Substitutions in an antibody Fv against a phage Dps protein

The target is the Dps DNA-binding ferritin-like protein of an uncultured Caudovirales phage.

Its sequence: MVTFTASIEQKADPVMDYVICLLNSVTTAHILHLSSRSYSQHKALEAFYTEIGDHVDDFVEAFQGKYGLLTKYPATADLFAEQDPIAYLEYLKTEVTTLRRADGFPQDSELQNITDEIMQLIDSTLYKLKFLA

Our starting Fv, with heavy (HC) and light (LC) chains each numbered sequentially: VH: DVQLQESGPSLVKPSQTLSLTCSVTGDSSSIIRLSWIRKFPGNRLEYMGYVKRDGDPYYNPSLKSRISITRDTSKNQYYLDLNSVTTEDTATYYCANYFLDYWGQGTLVTVSA VL: DIVLTQSPATLSVTPGNSVSLSCRASQSVSSRLHWYQQKSHESPRLLIKFASTRLSGIPSRFSGSGSGTDFTLSINSVETEDFGMYFCQQRESKPLTFGGGTKLEIK

In silico complex, binder last:
Amino acid sequence: MVTFTASIEQKADPVMDYVICLLNSVTTAHILHLSSRSYSQHKALEAFYTEIGDHVDDFVEAFQGKYGLLTKYPATADLFAEQDPIAYLEYLKTEVTTLRRADGFPQDSELQNITDEIMQLIDSTLYKLKFLA
Amino acid sequence: DVQLQESGPSLVKPSQTLSLTCSVTGDSSSIIRLSWIRKFPGNRLEYMGYVKRDGDPYYNPSLKSRISITRDTSKNQYYLDLNSVTTEDTATYYCANYFLDYWGQGTLVTVSA
Amino acid sequence: DIVLTQSPATLSVTPGNSVSLSCRASQSVSSRLHWYQQKSHESPRLLIKFASTRLSGIPSRFSGSGSGTDFTLSINSVETEDFGMYFCQQRESKPLTFGGGTKLEIK
């Protein structure tokens, strides 16, 4: 078994940042769904938080099978109170794009394929939020 | 790289259970979910379902209570069981990874009295 | 279920000519639409993922376009090795579904 911990700095741990960012997106999207005044946005956000958690599980489990357990999850998480759902998903797209290319982020094809699924879910959700009424 | 190979009987009688095995060799850690797909005579493809690494399955509603997809972690093997088959279940059966970019060779199963 | 309708069912072409294959979805699949090739007695081969992203090792004469409900696979200058079945597949909604296929054959 190969340990990944030797190559990851605590403050600049792109894998942990990626996983935490996406776990937070489950709750954030759920809150935006509950506070939505648009039925179409309500449904798009529901589809997002329902699916994204499975992708995060897929990633973490595949990562840990290759590299060992992720540890040092933060004890607390800051969640947004209210935000424009389009702005939030655009922010999330930027974060995923940046982190997947960072030093210390794995380039294994199956992990990058999972990230492709995540990116396309973000894009599909943005399409629904922007163009469906 | 990962390799997938289907195995099982080529002939099954109506009302019996169709049972197939998918054996995974090579980089088995790259299989996050193992899918089963079938191709009917006439070239129609049907996605049957998957099983996750932890054993949690998803089944196409069209197959509901007839289908079971399981895995044996110690053997790197995945199993398809399809109950109460009819001649309409005659098809070539494939296993594939979740992304459907790695497929087995396929195995033809004929359901006939 | 999202129905994918492929046309034409059969497309006859002389090698060297270019073709376009159509896939229409019964509802939007955004860009979560993929293209497969299947030759006789072979397993399906993924060519294009997410409507337009060609997989490594796939010749540049293959390209995909479209979003929403209407998608096209283009093959510029068809070669003899390209004949076979072509399927589209969507991953927007479960169950995952495939189109009925287009048979590309020699004219």

Every structure and outcome here is a computed prediction, not a measurement.

We begin with HC Arg53→Gln, HC Tyr98→Ile and LC Arg91→Pro. HC Arg53 grazes target Glu61 and Ala62, HC Tyr98 has no lasting contact, and LC Arg91 forms a salt bridge with target Glu117. Engineered into the starting design, our first parent, these substitutions greatly loosen predicted binding. The variant cannot be placed reliably. Losing the bridge may matter, but we cannot separate the three changes.

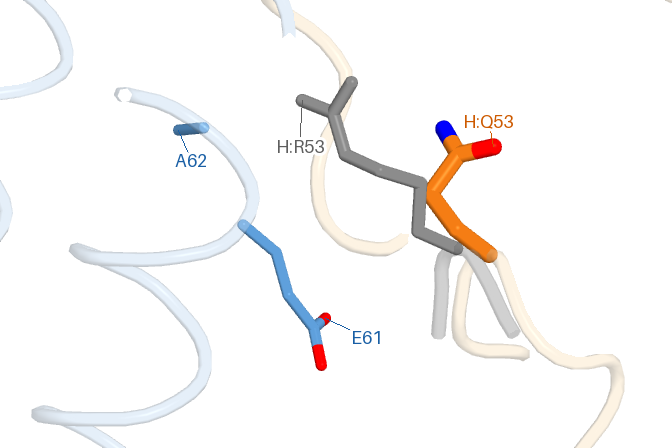
HC Arg53→Gln on the parent's pose near target Glu61 and Ala62, with the old side chain gray, the new orange and target residues blue. Here and below, any dashes link polar atoms that lie close in one sampled model; the description keeps to bonds found in a majority of the models.

Next is LC Phe50→Ala, in CDR-L2, where the ring rests against target Asp116, Glu117 and Gln120. The predicted effect on binding is favorable, and this variant becomes the parent. Alanine touches only target Gln120. Perhaps a bulky hydrophobic ring is a poor neighbor for two carboxylates that prefer water or charged partners.

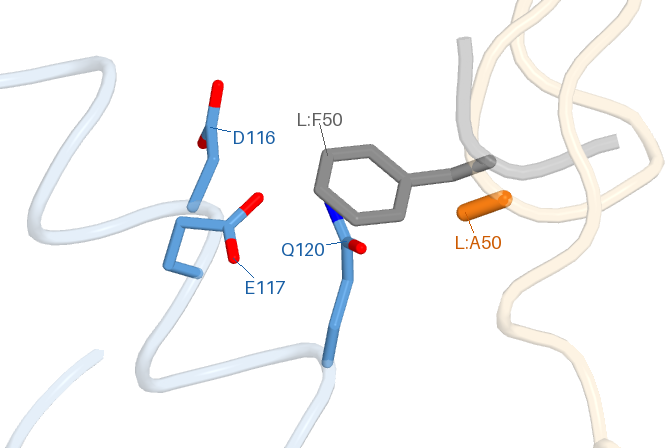
LC Phe50→Ala beside target Asp116, Glu117 and Gln120.

LC Ser30→Val, in CDR-L1, replaces a serine that sits against target Ser124 and hydrogen-bonds to it. Placed in the parent, it shifts predicted binding unfavorably, so we keep serine. The new contacts are uncertain, but valine has no hydroxyl, and losing that hydrogen bond plausibly costs this parent something.

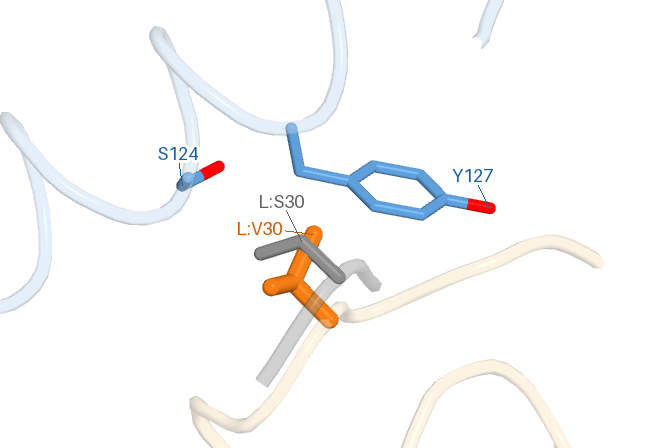
LC Ser30→Val beside target Ser124 and Tyr127.

Now we combine HC Ser29→Arg, HC Arg33→Lys and LC Lys49→Asn. The serine brushes target Lys66 and Glu110, while HC Arg33 pairs with target Asp58 and the framework residue LC Lys49 with target Asp116. In this variant, the modelled hold on the target is far weaker, and the parent stays. No dependable pose emerges. Shortening one salt-bridge partner and neutralizing another could both contribute.

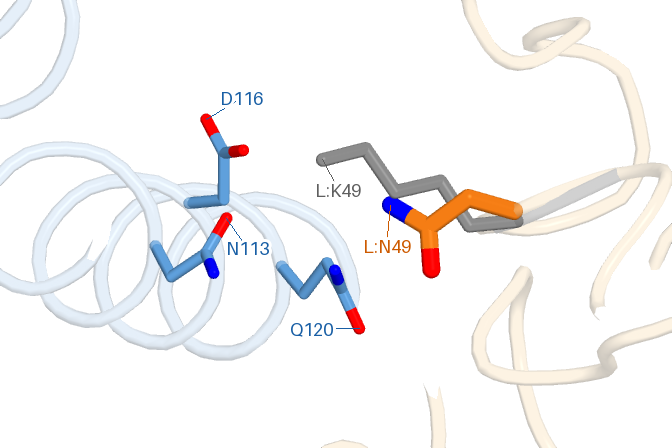
LC Lys49→Asn on the parent's pose near target Asn113, Asp116 and Gln120.

Take HC Arg53→Gly with LC Lys49→Arg. In the parent, HC Arg53 lies against target Ala62, and LC Lys49 bridges to target Asp116. The prediction places this pair far below the parent, without a trustworthy arrangement. Arginine keeps the charge but may fit differently, while glycine gives up a contact and may make CDR-H2 floppier.

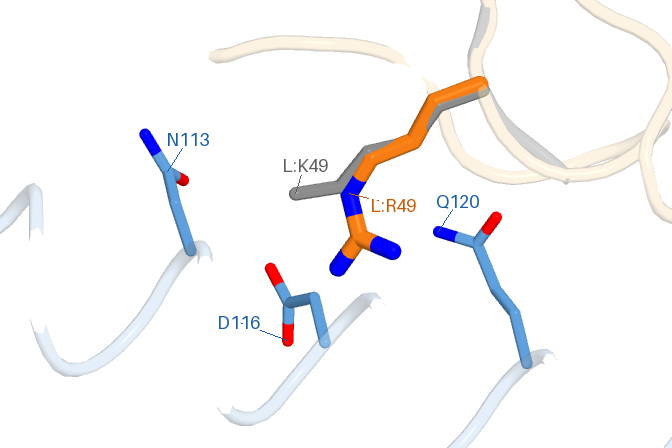
LC Lys49→Arg on the parent's pose near target Asn113, Asp116 and Gln120.

LC Ser30→Ile returns us to the serine that hydrogen-bonds with target Ser124. Built into the parent, it sharply loosens predicted binding. Its contacts are unresolved. Like valine, isoleucine lacks the hydroxyl, and its extra bulk may explain the larger loss.

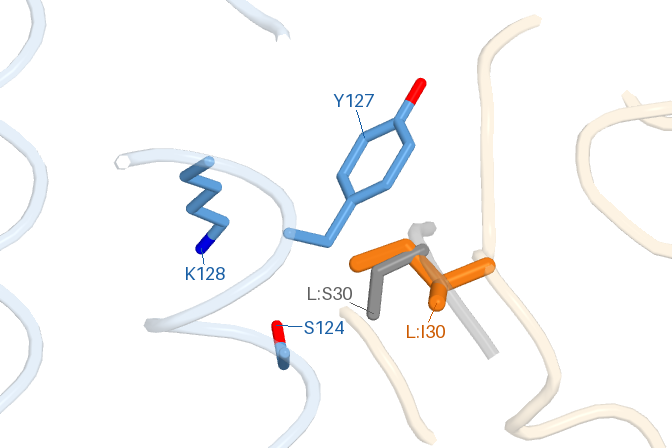
LC Ser30→Ile beside target Ser124, Tyr127 and Lys128.

Consider HC Lys52→Arg, HC Arg53→Gln and HC Phe99→Val together. The lysine pairs with target Asp54, the arginine touches target Ala62, and the CDR-H3 phenylalanine covers target Asn113, Ile114 and Glu117. The computed effect is strongly detrimental, and the binding geometry is unclear. Valine may leave a gap where the ring was, though either companion could share the blame.

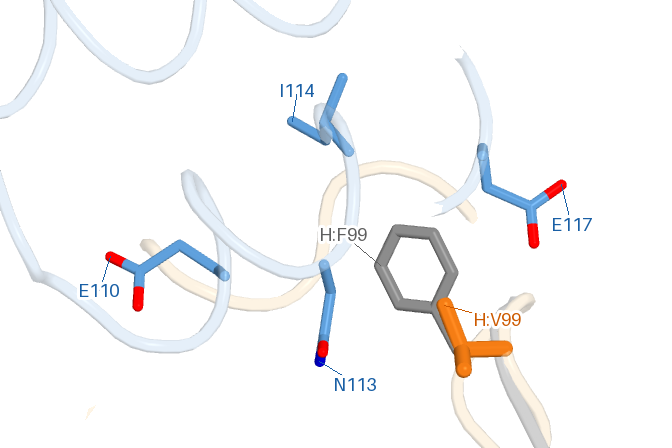
HC Phe99→Val on the parent's pose near target Glu110, Asn113, Ile114 and Glu117.

We now pair LC Lys49→Arg with LC Glu92→Tyr. The lysine bridges to target Asp116, while the CDR-L3 glutamate bridges to target Lys128 and hydrogen-bonds to target Ser124. In the parent, these substitutions shift predicted binding very unfavorably. With no reliable pose, we can only suspect that one or both charge pairs suffer.

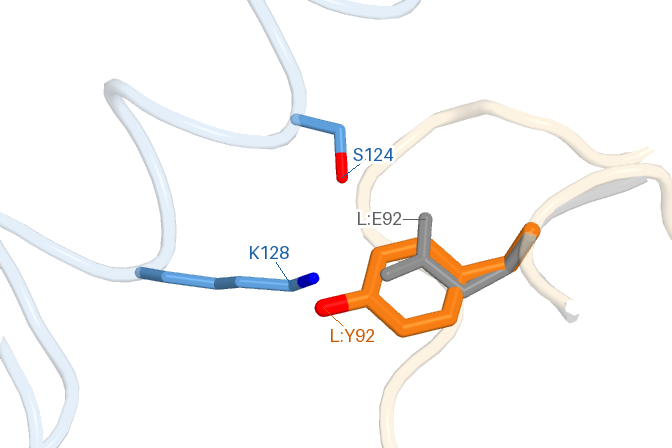
LC Glu92→Tyr on the parent's pose near target Ser124 and Lys128.

LC Arg32→Lys changes a CDR-L1 residue that bridges to target Glu51 and Glu117 and leans on target Gln120. In this variant, the expected hold is much weaker. The new contacts cannot be trusted, but charge alone seems insufficient. Arginine's broad guanidinium group can engage two carboxylates in a way that lysine's single amine may not.

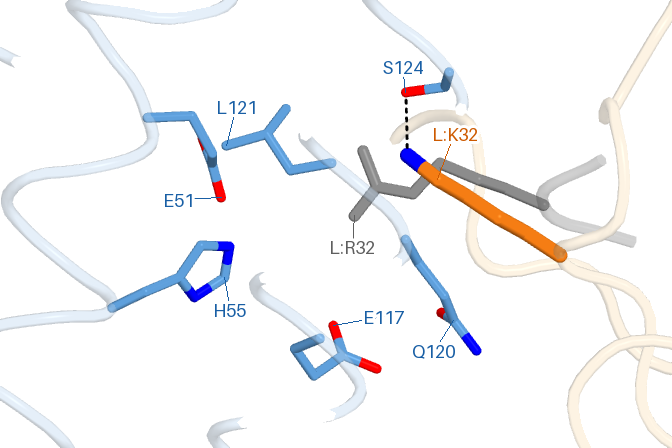
LC Arg32→Lys among target Glu51, Glu117, Gln120 and Leu121.

Next come HC Asp27→His, HC Arg33→Asp and HC Asp101→Ala. The first two old residues form salt bridges with target Lys66 and Asp58 respectively, although HC Asp27 also lies near the like-charged target Glu110. The third hydrogen-bonds to target Asn113. The calculation puts this variant far below the parent and leaves its placement uncertain. An aspartate facing target Asp58 would probably be repelled, and the other two polar links may also be lost.

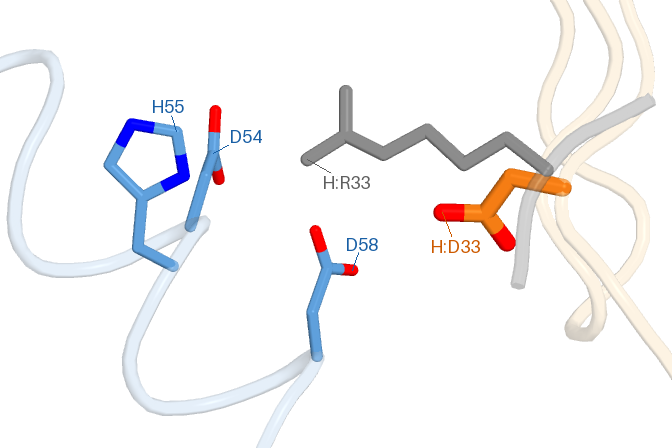
HC Arg33→Asp on the parent's pose near target Asp54, His55 and Asp58.

HC Ile32→Phe alters a CDR-H1 side chain nestled against target Asp58, Glu110 and Ile114. Introduced into the parent, it greatly loosens modelled binding. No convincing pose results. The ring is plausibly too large for this space.

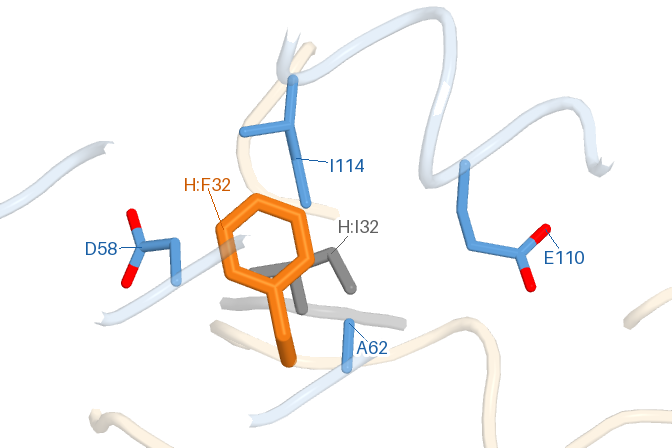
HC Ile32→Phe among target Asp58, Ala62, Glu110 and Ile114.

Here is LC Glu92→Tyr alone, replacing the partner of target Ser124 and Lys128. Its predicted effect is strongly detrimental, so it could by itself account for the earlier pair's result. We cannot locate the tyrosine reliably, but a neutral ring presumably fails to replace the salt bridge.

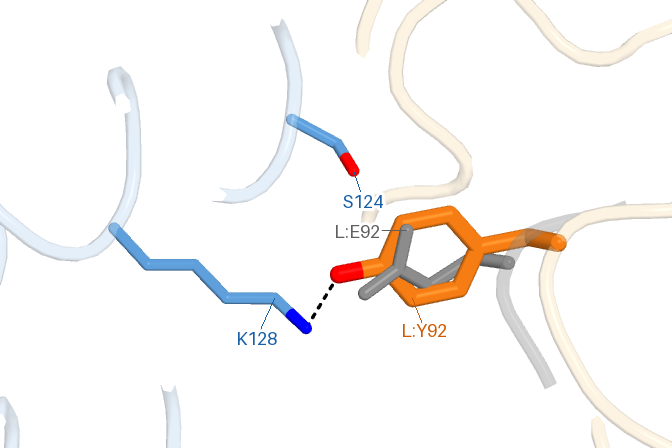
LC Glu92→Tyr beside target Ser124 and Lys128.

Now take HC Ser30→Arg, LC Ser28→Leu and LC Thr53→Asp. HC Ser30 touches target Glu110, LC Ser28 just reaches target Tyr127, and LC Thr53 has no consistent partner. Placed in the parent, the three shift predicted binding favorably, and all are carried forward.

HC Arg30 adds a salt bridge with target Glu110 and a hydrogen bond to target Ser109, and HC Asp27 no longer sits close to that glutamate. LC Leu28 lies against target Tyr127, Lys128 and Leu132, while LC Asp53 finds no regular contact. Both the charge pairing and the hydrophobic packing may help, but neither is tested alone.

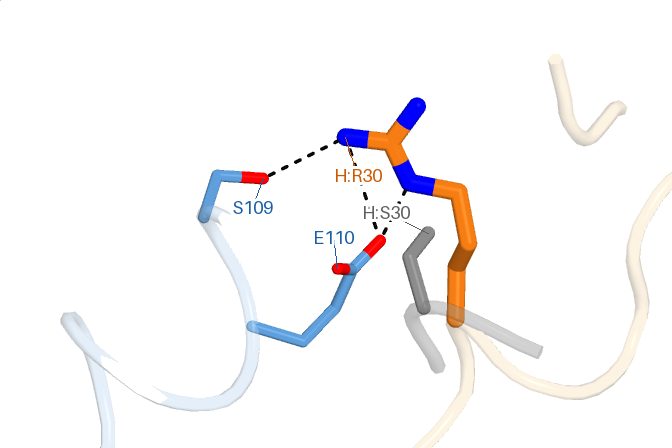
HC Ser30→Arg beside target Ser109 and Glu110.

We then combine HC Ile32→Val with LC Ser30→Val. The isoleucine contacts target Asp58, Glu110 and Ile114, and in this parent the serine touches target Ser124 without a hydrogen bond. In the variant, the predicted hold is stronger, and we keep both substitutions.

HC Val32 still meets target Asp58 and Ile114, and LC Val30 reaches target Tyr127 as well as Ser124. Recall that the same LC substitution lowered predicted binding earlier. It may be tolerated now because there is no hydrogen bond to lose and LC Leu28 offers a hydrophobic neighbor. The gain could also come from the HC change.

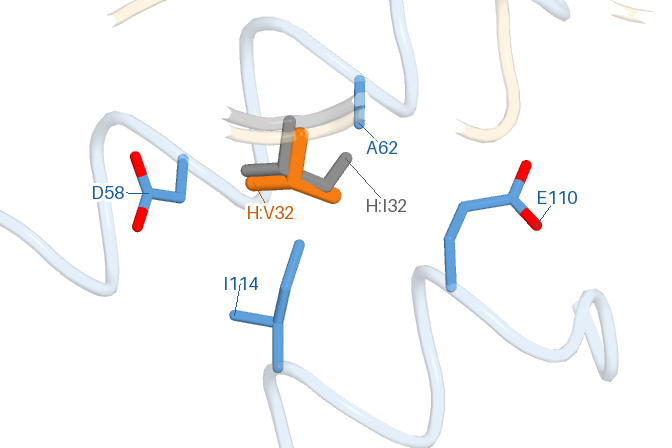
HC Ile32→Val among target Asp58, Ala62, Glu110 and Ile114.

That variant is our best overall, predicted to bind far better than the start, with moderate confidence in its interface.

Its sequence: VH: DVQLQESGPSLVKPSQTLSLTCSVTGDSSRIVRLSWIRKFPGNRLEYMGYVKRDGDPYYNPSLKSRISITRDTSKNQYYLDLNSVTTEDTATYYCANYFLDYWGQGTLVTVSA VL: DIVLTQSPATLSVTPGNSVSLSCRASQLVVSRLHWYQQKSHESPRLLIKAASDRLSGIPSRFSGSGSGTDFTLSINSVETEDFGMYFCQQRESKPLTFGGGTKLEIK

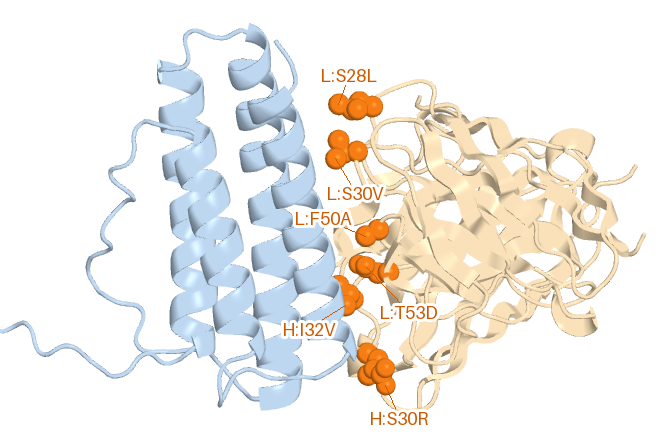
The final complex, with the target pale blue, the binder pale orange and side chains that differ from the start as orange spheres.

So what does this target want? Its helical face is largely acidic, and the predictions favor positive partners: HC Arg30 for target Glu110, HC Arg33 for Asp58, HC Lys52 for Asp54, LC Lys49 for Asp116, LC Arg91 for Glu117, and LC Arg32 for both Glu51 and Glu117. Target Lys66 and Lys128 take acidic partners, HC Asp27 and LC Glu92. Among these, single substitutions directly support only LC Arg32 and LC Glu92.

Around those charges, the predictions favor hydrophobic side chains of suitable size: HC Val32 and HC Phe99 by target Ile114, LC Leu28 and, in this combination, LC Val30 by target Tyr127, and a small LC Ala50. They argue against phenylalanine at HC 32 or LC 50, replacing LC Ser30 with a hydrophobe while it holds a hydrogen bond, removing the charge at LC 92, and assuming that lysine can stand in for arginine.